Nanobody design against a CopG domain protein

Target, ribbon-helix-helix protein CopG domain-containing protein: MKKKLFTPIYDENKVRFNLSIDPRLKQKLEELKAKNDISISERVEALYRQHQKIIEGIEVPQSLFLRRKGQRGVGMYSENQQVRVTCGIHITPSAKKFLELSAKQKGTDCSKLIELALKQIYD

Starting nanobody, numbered sequentially along the chain: QVQLQESGGGLVQAGGSLRLSCAASEHKGIIFVVGWFRQAPGKEREFVAAILRNSGSTYYADSVKGRFTISRDNAKRTQYLQMSSLKPEDTAVYYCAAADLFLGVPLPRRWNYWGQGTQVTVSS

Predicted starting complex, target first:
């Protein structure tokens, strides 16, 4: 039987949170999980527990705007922002509230804030 | 990438002391925790001590509590492991390490950056 790693126990029950992020970032985080045995959930929780200053310093870019192409009725997205995938994670209510309030304060959604932070850390 | 350089290893008699140093060079990357692991011949690499860069909180393996002290000097980007009351079972290669997260159980695979190691030998 594989020896279990100790996972930190917080004074809160975790709640489900749906994270919508760039598929390439998700793939990178899954690769890191295979290497380090640290889940996406744990990395998002750590943004609250260990990396609040990164969150506080995130600047939401004035990104490329969508435009139509072809017959003027067809839109396109920038290639690095066009597709998102959903993954269900579990984080504490305190982490969720911190990330939601931080996203609101910066004028963005929670998934985008988390995506920007994780890209800055894990590239 | 973080580059770590250990120094201070050597041969010492049981009951003696050594101080290991680990200097970090210029790097790109996020570091939350720095610390030490050790590996004795024929054994797996094991956690020794860690210090968090934000709070200075320290953590020790049970086998070294009360005998080893980890500290840091932020101005020099250097951390130290002061080892006292050394025992022959402390003989190992000691590795400086750093990571972007600290989850309480410091398994080697959870640490991103490693030094080359420095030999500590404690004679009877």
């Amino acid at each position: 039987m594989k020896k279990k790693l100790f996972t930190p126990i917080y004074d809160e029950n975790k709640v489900r949170f749906n994270l919508s992020i760039d598929p390439r970032l998700k793939q990178k985080l899954e690769e890191l999980k295979a290497k380090n045995d640290i889940s996406i959930s744990e990395r998002v929780e750590a943004l609250y527990r260990q990396h609040q200053k990164i969150i506080e310093g995130i600047e939401v870019p004035q990104s490329l705007f969508l435009r139509r192409k072809g017959q003027r009725g067809v839109g396109m997205y920038s290639e690095n922002q066009q597709v998102r995938v959903t993954c269900g994670i579990h984080i504490t209510p305190s982490a969720k509230k911190f990330l939601e309030l931080s996203a609101k304060q910066k004028g963005t959604d929670c998934s985008k804030l988390i995506e920007l932070a994780l890209k800055q850390i894990y590239d | 990438q973080v580059q770590l350089q250990e120094s201070g290893g050597g041969l010492v008699q049981a009951g003696g002391s050594l101080r290991l140093s680990c200097a970090a060079s210029e790097h790109k990357g996020i570091i939350f925790v720095v610390g030490w692991f050790r590996q004795a011949p024929g054994k797996e690499r094991e956690f020794v001590a860690a210090i968090l860069r934000n709070s200075g909180s320290t953590y020790y393996a049970d086998s070294v509590k009360g005998r080893f002290t980890i500290s840091r000097d932020n101005a020099k980007r250097t951390q130290y492991l002061q080892m006292s009351s050394l025992k022959p079972e402390d003989t190992a290669v000691y590795y400086c390490a750093a990571a972007d997260l600290f989850l309480g159980v410091p398994l080697p695979r959870r640490w991103n950056y490693w030094g080359q190691g420095t030999q500590v030998t404690v004679s009877s």

All structures and outcomes described here are predictions from a model, and none has been measured in an experiment.

1. What happens when the binder takes Phe32 to Leu in CDR1 and Leu103 to Ile in CDR3? Result: The candidate ranks worse, so the starting nanobody remains the parent sequence. Position 32 still rests against target Gln50, but Ile103 meets target Glu42 instead of Pro8 and Ile38. Trading nonpolar neighbors for a charged one may suit this side chain poorly, although either mutation could be responsible.

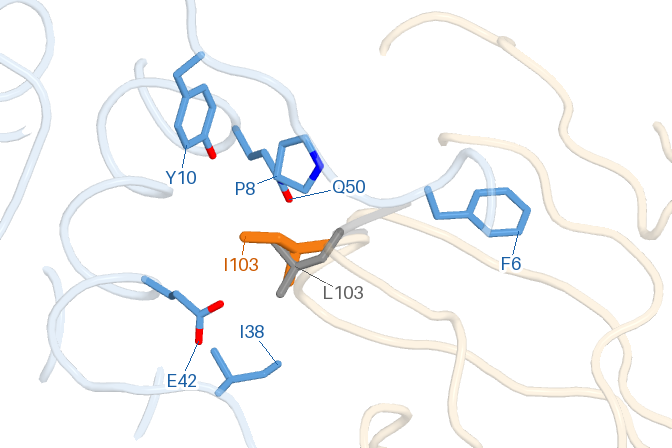
Leu103 to Ile, with the old side chain in gray, the new one in orange, and target residues including Pro8, Ile38 and Glu42 in blue. The close-ups each come from a single predicted structure, whose polar contacts are dashed; only those that persist from model to model count as bonds in the text.

2. How does the binder respond to Leu101 to Gln and Gly104 to Ala, both in CDR3? Result: Computed binding goes down sharply, and neither mutation is kept. In the parent sequence, Leu101 lies against target Ile38 and Arg43, while Gly104 grazes target Phe6. The candidate cannot be placed reliably on the target, perhaps because a polar amide substitutes poorly for leucine, or because alanine restricts the loop.

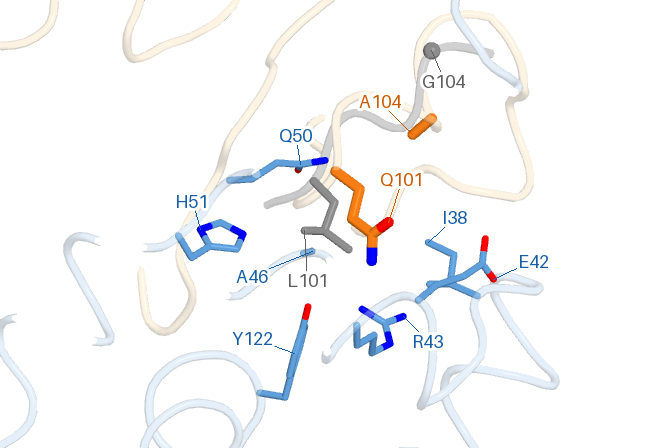
Leu101 to Gln and Gly104 to Ala, shown with target Ile38, Arg43 and Ala46.

3. What is the effect of Leu107 to Trp and Arg109 to Ser in the binder's CDR3? Result: The pair is computed to be strongly unfavorable and is dropped. Leu107 has no consistent target partner, whereas Arg109 makes a backbone hydrogen bond to target Asn36 and a salt bridge with Asp37. No dependable bound arrangement emerges, so the lost charge and the added bulk are only possible causes.

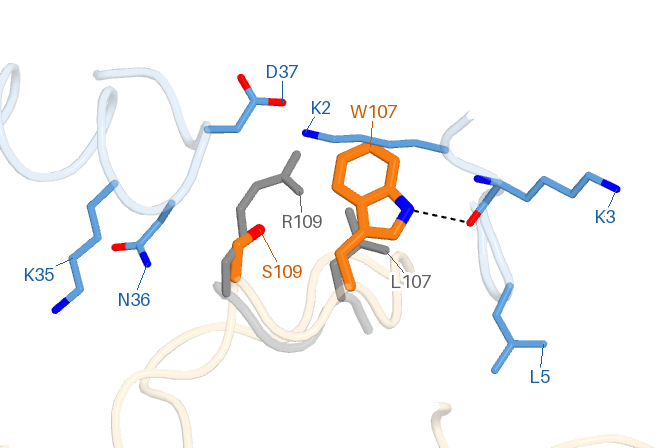
Arg109 to Ser and Leu107 to Trp, shown with target Leu5, Asn36 and Asp37.

4. How do binder mutations Phe32 to Thr and Leu107 to Tyr fare together? Result: They rank far worse, and the parent sequence stands. Phe32 originally leans on target Gln50, and a small polar threonine might cover that surface less well. The candidate's placement is too uncertain to check this, or to show what tyrosine does at the previously unengaged position 107.

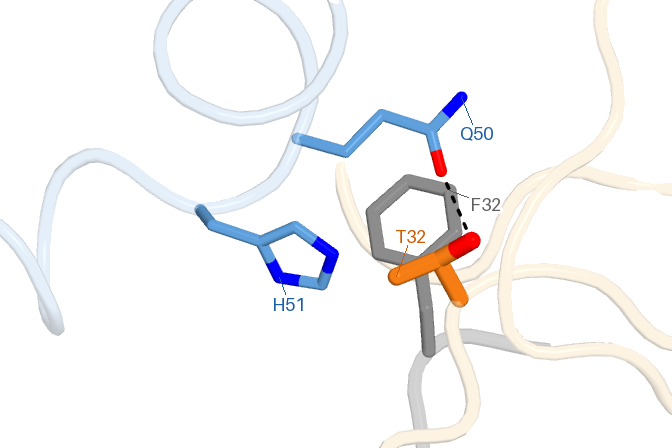
Phe32 to Thr, shown with target Gln50 and His51.

5. What follows from Phe32 to Ile and Leu101 to Ile in the binder? Result: Computed binding goes up greatly, and this candidate becomes the parent sequence. Ile32 retains the contact with target Gln50. Ile101 stays against target Ile38 and meets Ala46 in place of Arg43. Isoleucine branches close to the backbone and may fit this helical surface more snugly, but the gain belongs to the pair.

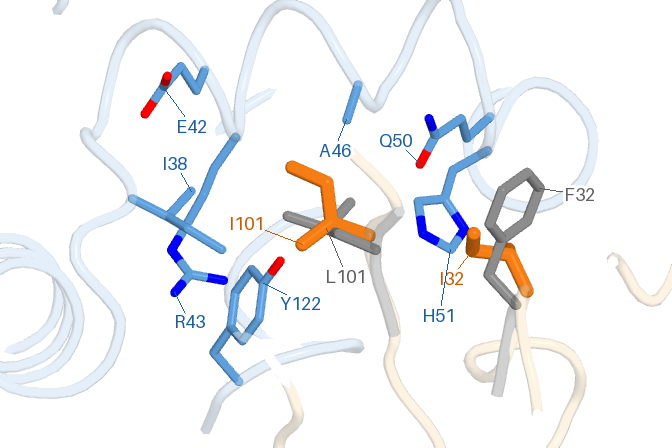
Leu101 to Ile and Phe32 to Ile, shown with target Ile38, Ala46 and Gln50.

6. What if the binder takes Ile32 to Phe, Ile101 to Leu and, also in CDR3, Val105 to Pro? Result: This combination ranks worse, so both isoleucines stay. Phe32 still meets target Gln50, and Leu101 adds target Arg43, but binder Leu103 loses target Ile38. The faint contact at position 105 moves from target Leu5 to Phe6 and Thr7. The decline fits a preference for the isoleucines, though proline may contribute.

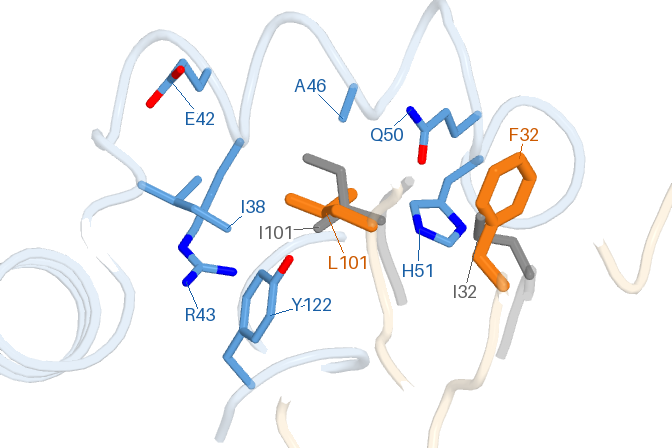
Ile101 to Leu and Ile32 to Phe, shown with target Ile38, Arg43 and Gln50.

7. How does the binder fare with Ile30 to Val in CDR1 and Asp100 to Asn in CDR3? Result: The pair is computed to be favorable and is carried forward. Val30 keeps the contact with target Ile121. Asn100 gives up the salt bridge to target Arg43 and the hydrogen bond to Tyr122, retains its backbone bond to His51, and gains a hydrogen bond to the Ile121 backbone. Unlike aspartate, the amide can donate to a backbone carbonyl, which may help here. Binder Ile32 also gains contact with target His51, and binder Arg110 with target Asn36.

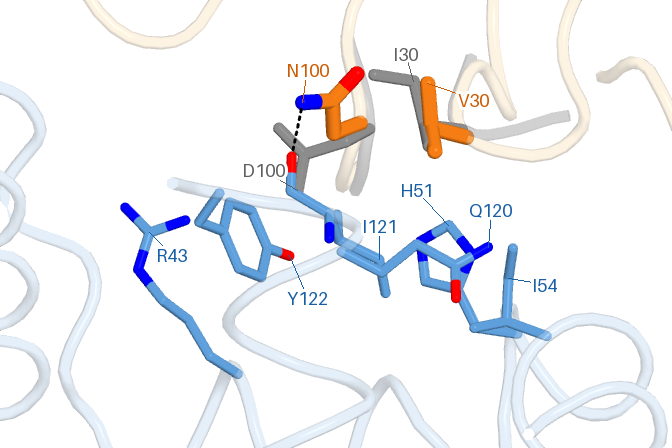
Asp100 to Asn and Ile30 to Val, shown with target Arg43, His51, Ile121 and Tyr122.

8. What do Gly29 to Ser in CDR1, Leu103 to Val and Arg109 to Lys do to the binder? Result: The candidate ranks better and becomes the parent sequence. Ser29 remains peripheral, Val103 keeps target Ile38 while leaving Glu42, and Lys109 rests against target Asn36 without the earlier backbone hydrogen bond. Binder Phe47, in the framework, and Pro106 gain target Phe6, as binder Phe47, Tyr59 and Phe102 release target Leu5. Gathering rings around Phe6 may explain the gain, but no single mutation can be credited.

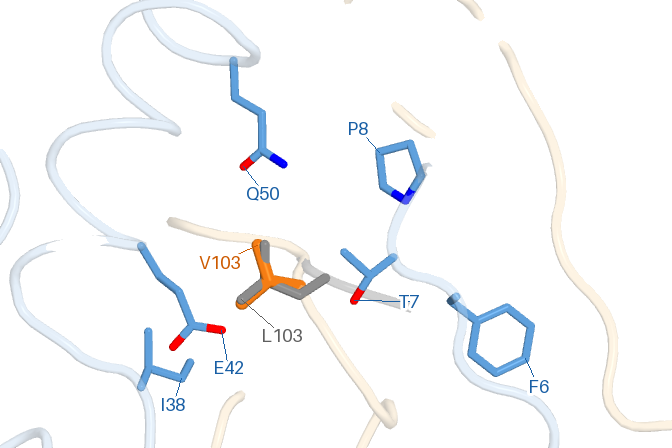
Leu103 to Val, shown with target Phe6, Ile38 and Glu42.

9. What comes of binder mutations Tyr59 to Trp in CDR2 and Arg110 to Tyr in CDR3? Result: Computed binding goes down steeply, and both are discarded. In the parent sequence, Arg110 hydrogen-bonds to the backbone of target Asn36 and Asp37, forms a salt bridge with Asp37 and lies along Ile38. Tyrosine cannot supply that charge, and tryptophan might crowd target Phe6, which Tyr59 touches. Both ideas are tentative, since the model finds no trustworthy complex.

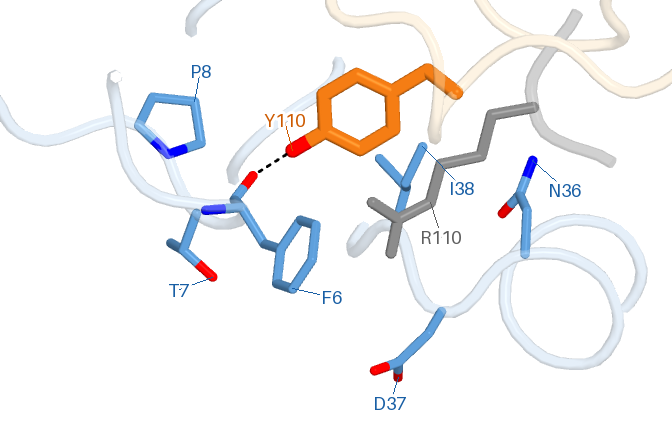
Arg110 to Tyr, shown with target Asn36, Asp37 and Ile38.

10. How do Gly104 to Ser and Arg110 to Asn affect the binder? Result: They are computed to be unfavorable, leaving the parent sequence unchanged. Ser104 touches target Phe6 and Pro8 but lacks glycine's backbone hydrogen bond to Thr7. The shorter, neutral Asn110 retains only target Ile38. The new packing probably fails to make up for the lost hydrogen bonds and salt bridge.

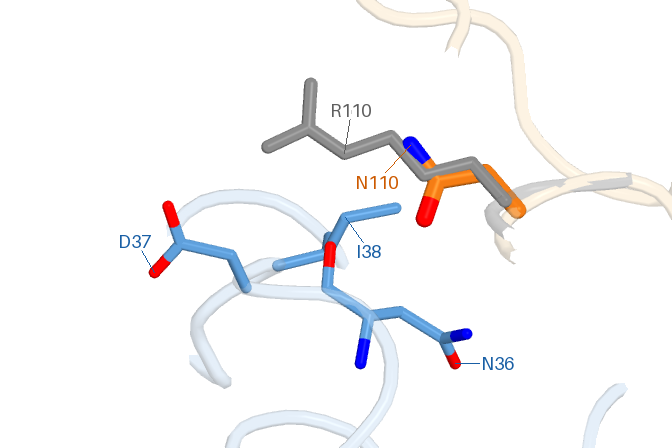
Arg110 to Asn, shown with target Asn36, Asp37 and Ile38.

11. What happens with Ile32 to Leu, Gly104 to Pro and Val105 to Ile in the binder? Result: The candidate ranks worse and is set aside. Leu32 keeps the same partners. Pro104 exchanges the hydrogen bond to target Thr7 for a backbone bond with Leu5 and nearby packing, Ile105 reaches target Lys2 and Lys4, and binder Asp62 pairs with target Lys3. However, binder Phe47 and Pro106 lose target Phe6, and binder Lys109 loses target Asn36. Contacts nearer the target's N-terminus may be worth less than those they displace.

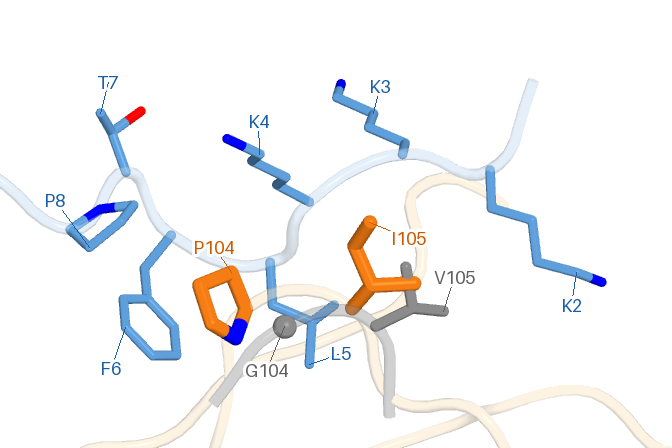
Gly104 to Pro and Val105 to Ile, shown with target Lys2 through Pro8.

12. How does a binder carrying Ile101 to Gly, Val105 to Leu and Lys109 to Tyr compare? Result: It ranks far worse, and nothing is carried forward. In the parent sequence, Ile101 sits among target Ile38, Arg43 and Ala46, Val105 only brushes the target, and Lys109 meets target Asn36. Glycine removes a nonpolar side chain and may loosen the loop, but there is no reliable structure to confirm the cause.

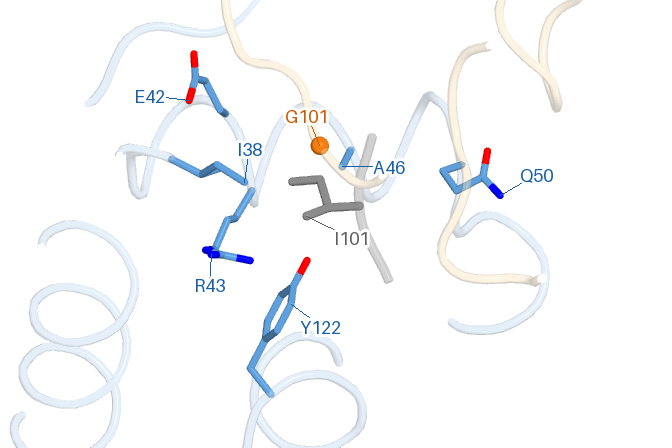
Ile101 to Gly, shown with target Ile38, Arg43 and Ala46.

13. What is the effect of binder mutations Ser29 to Leu and Asn100 to Tyr? Result: Computed binding is essentially unchanged, and the parent sequence is retained. Leu29 now settles against target Lys53 and Ile54. Tyr100 keeps the backbone bond to target His51 and touches Ile121 and Tyr122, but loses the hydrogen bond to the Ile121 backbone. Added packing may roughly offset that loss.

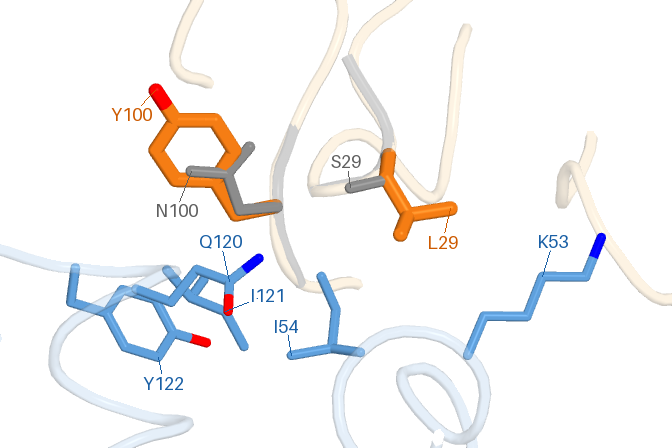
Asn100 to Tyr and Ser29 to Leu, shown with target Lys53, Ile54, Ile121 and Tyr122.

14. What if the binder takes Ile101 to Leu and Lys109 to Ser? Result: Computed binding goes down, so neither is adopted. Leu101 keeps target Ile38 and Arg43 but misses Ala46, and Ser109 only skims target Lys35 and Asn36. Neighboring binder Arg110 also loses its salt bridge with target Asp37, suggesting that the cost extends beyond the mutated residues.

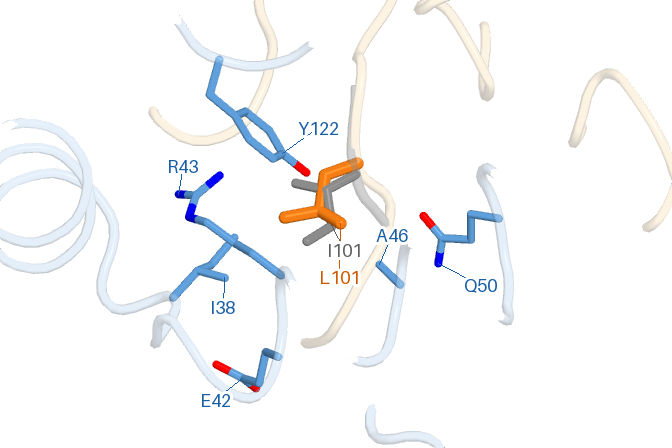
Ile101 to Leu, shown with target Ile38, Arg43 and Ala46.

15. How do Phe102 to Leu, Pro106 to Phe and Lys109 to Thr, all in the binder's CDR3, fare? Result: The set is computed to be highly unfavorable and is not kept. Leu102 preserves the backbone hydrogen bond to target Gln50 but loses Phe6. Phe106 touches target Met1 as well as Phe6, and Thr109 still meets target Asn36. Losing the ring at 102 or proline's rigidity may matter, though these modest contact changes do not explain so large a drop.

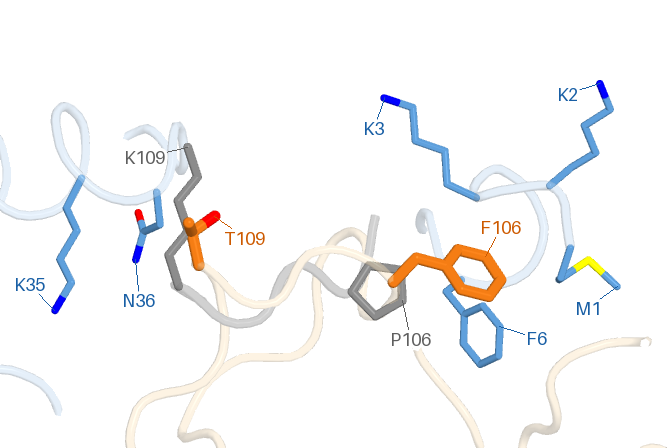
Pro106 to Phe and Lys109 to Thr, shown with target Met1, Phe6 and Asn36.

16. What follows from Ile32 to Phe, Phe102 to Asp and Lys109 to Ser in the binder? Result: The candidate ranks far worse, and the parent sequence stays. Phe32 keeps its partners, Asp102 retains the backbone bond to target Gln50, and Ser109 makes one to target Asn36. Yet the nanobody shifts, and its positions 47, 59, 102 and 106 all lose target Phe6. A carboxylate plausibly disrupts this nonpolar cluster, although the other mutations may share the blame.

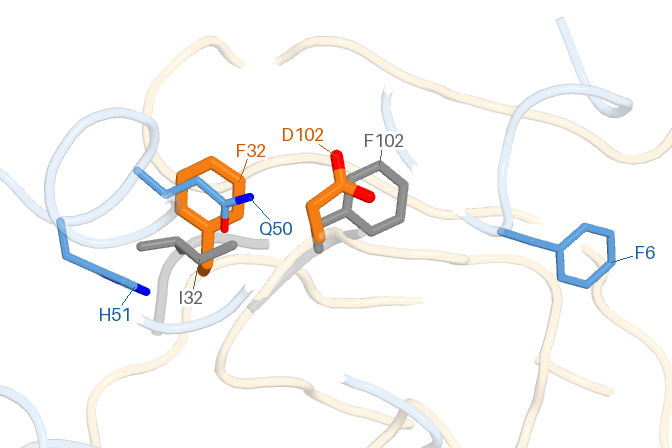
Ile32 to Phe and Phe102 to Asp, shown with target Phe6, Gln50 and His51.

The best design overall is candidate 8, which ranks far better than the start and has a confidently predicted interface. It carries Gly29 to Ser, Ile30 to Val, Phe32 to Ile, Asp100 to Asn, Leu101 to Ile, Leu103 to Val and Arg109 to Lys.

Final nanobody: QVQLQESGGGLVQAGGSLRLSCAASEHKSVIIVVGWFRQAPGKEREFVAAILRNSGSTYYADSVKGRFTISRDNAKRTQYLQMSSLKPEDTAVYYCAAANIFVGVPLPKRWNYWGQGTQVTVSS

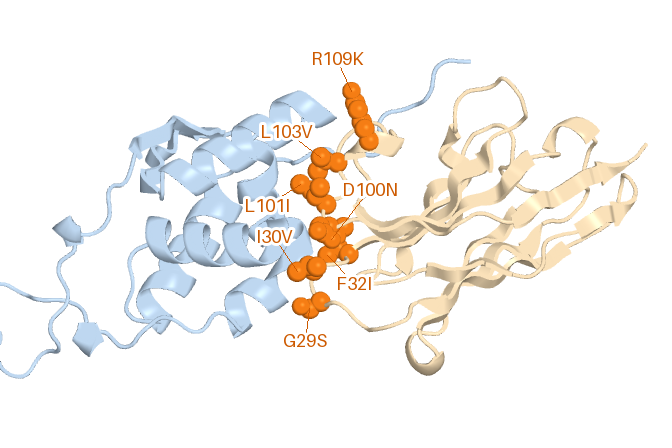
The whole final complex, with the target in pale blue, the binder in pale orange, and side chains that differ from the start as orange spheres.

For this target, the predictions favor compact, branched nonpolar side chains on the binder: Ile32 against target Gln50 and His51, Ile101 among target Ile38, Arg43 and Ala46, Val30 on target Ile121, and Val103 on target Ile38. They also favor surrounding target Phe6 with the rings of binder Phe47, Tyr59, Phe102 and Pro106, while Gly104 bonds to target Thr7. Binder position 100 can be neutral, with asparagine bonding to the target backbone and tyrosine tolerated alongside Leu29. Near target Asn36 and Asp37, the preference is for long, positive side chains, as in binder Lys109 and Arg110.

The predictions argue against glycine or glutamine at binder position 101, losing the ring at 102, replacing Gly104, removing the charge at 109 or 110, and placing large aromatics at 107. Because every candidate combines mutations, each of these preferences is an inference about its position.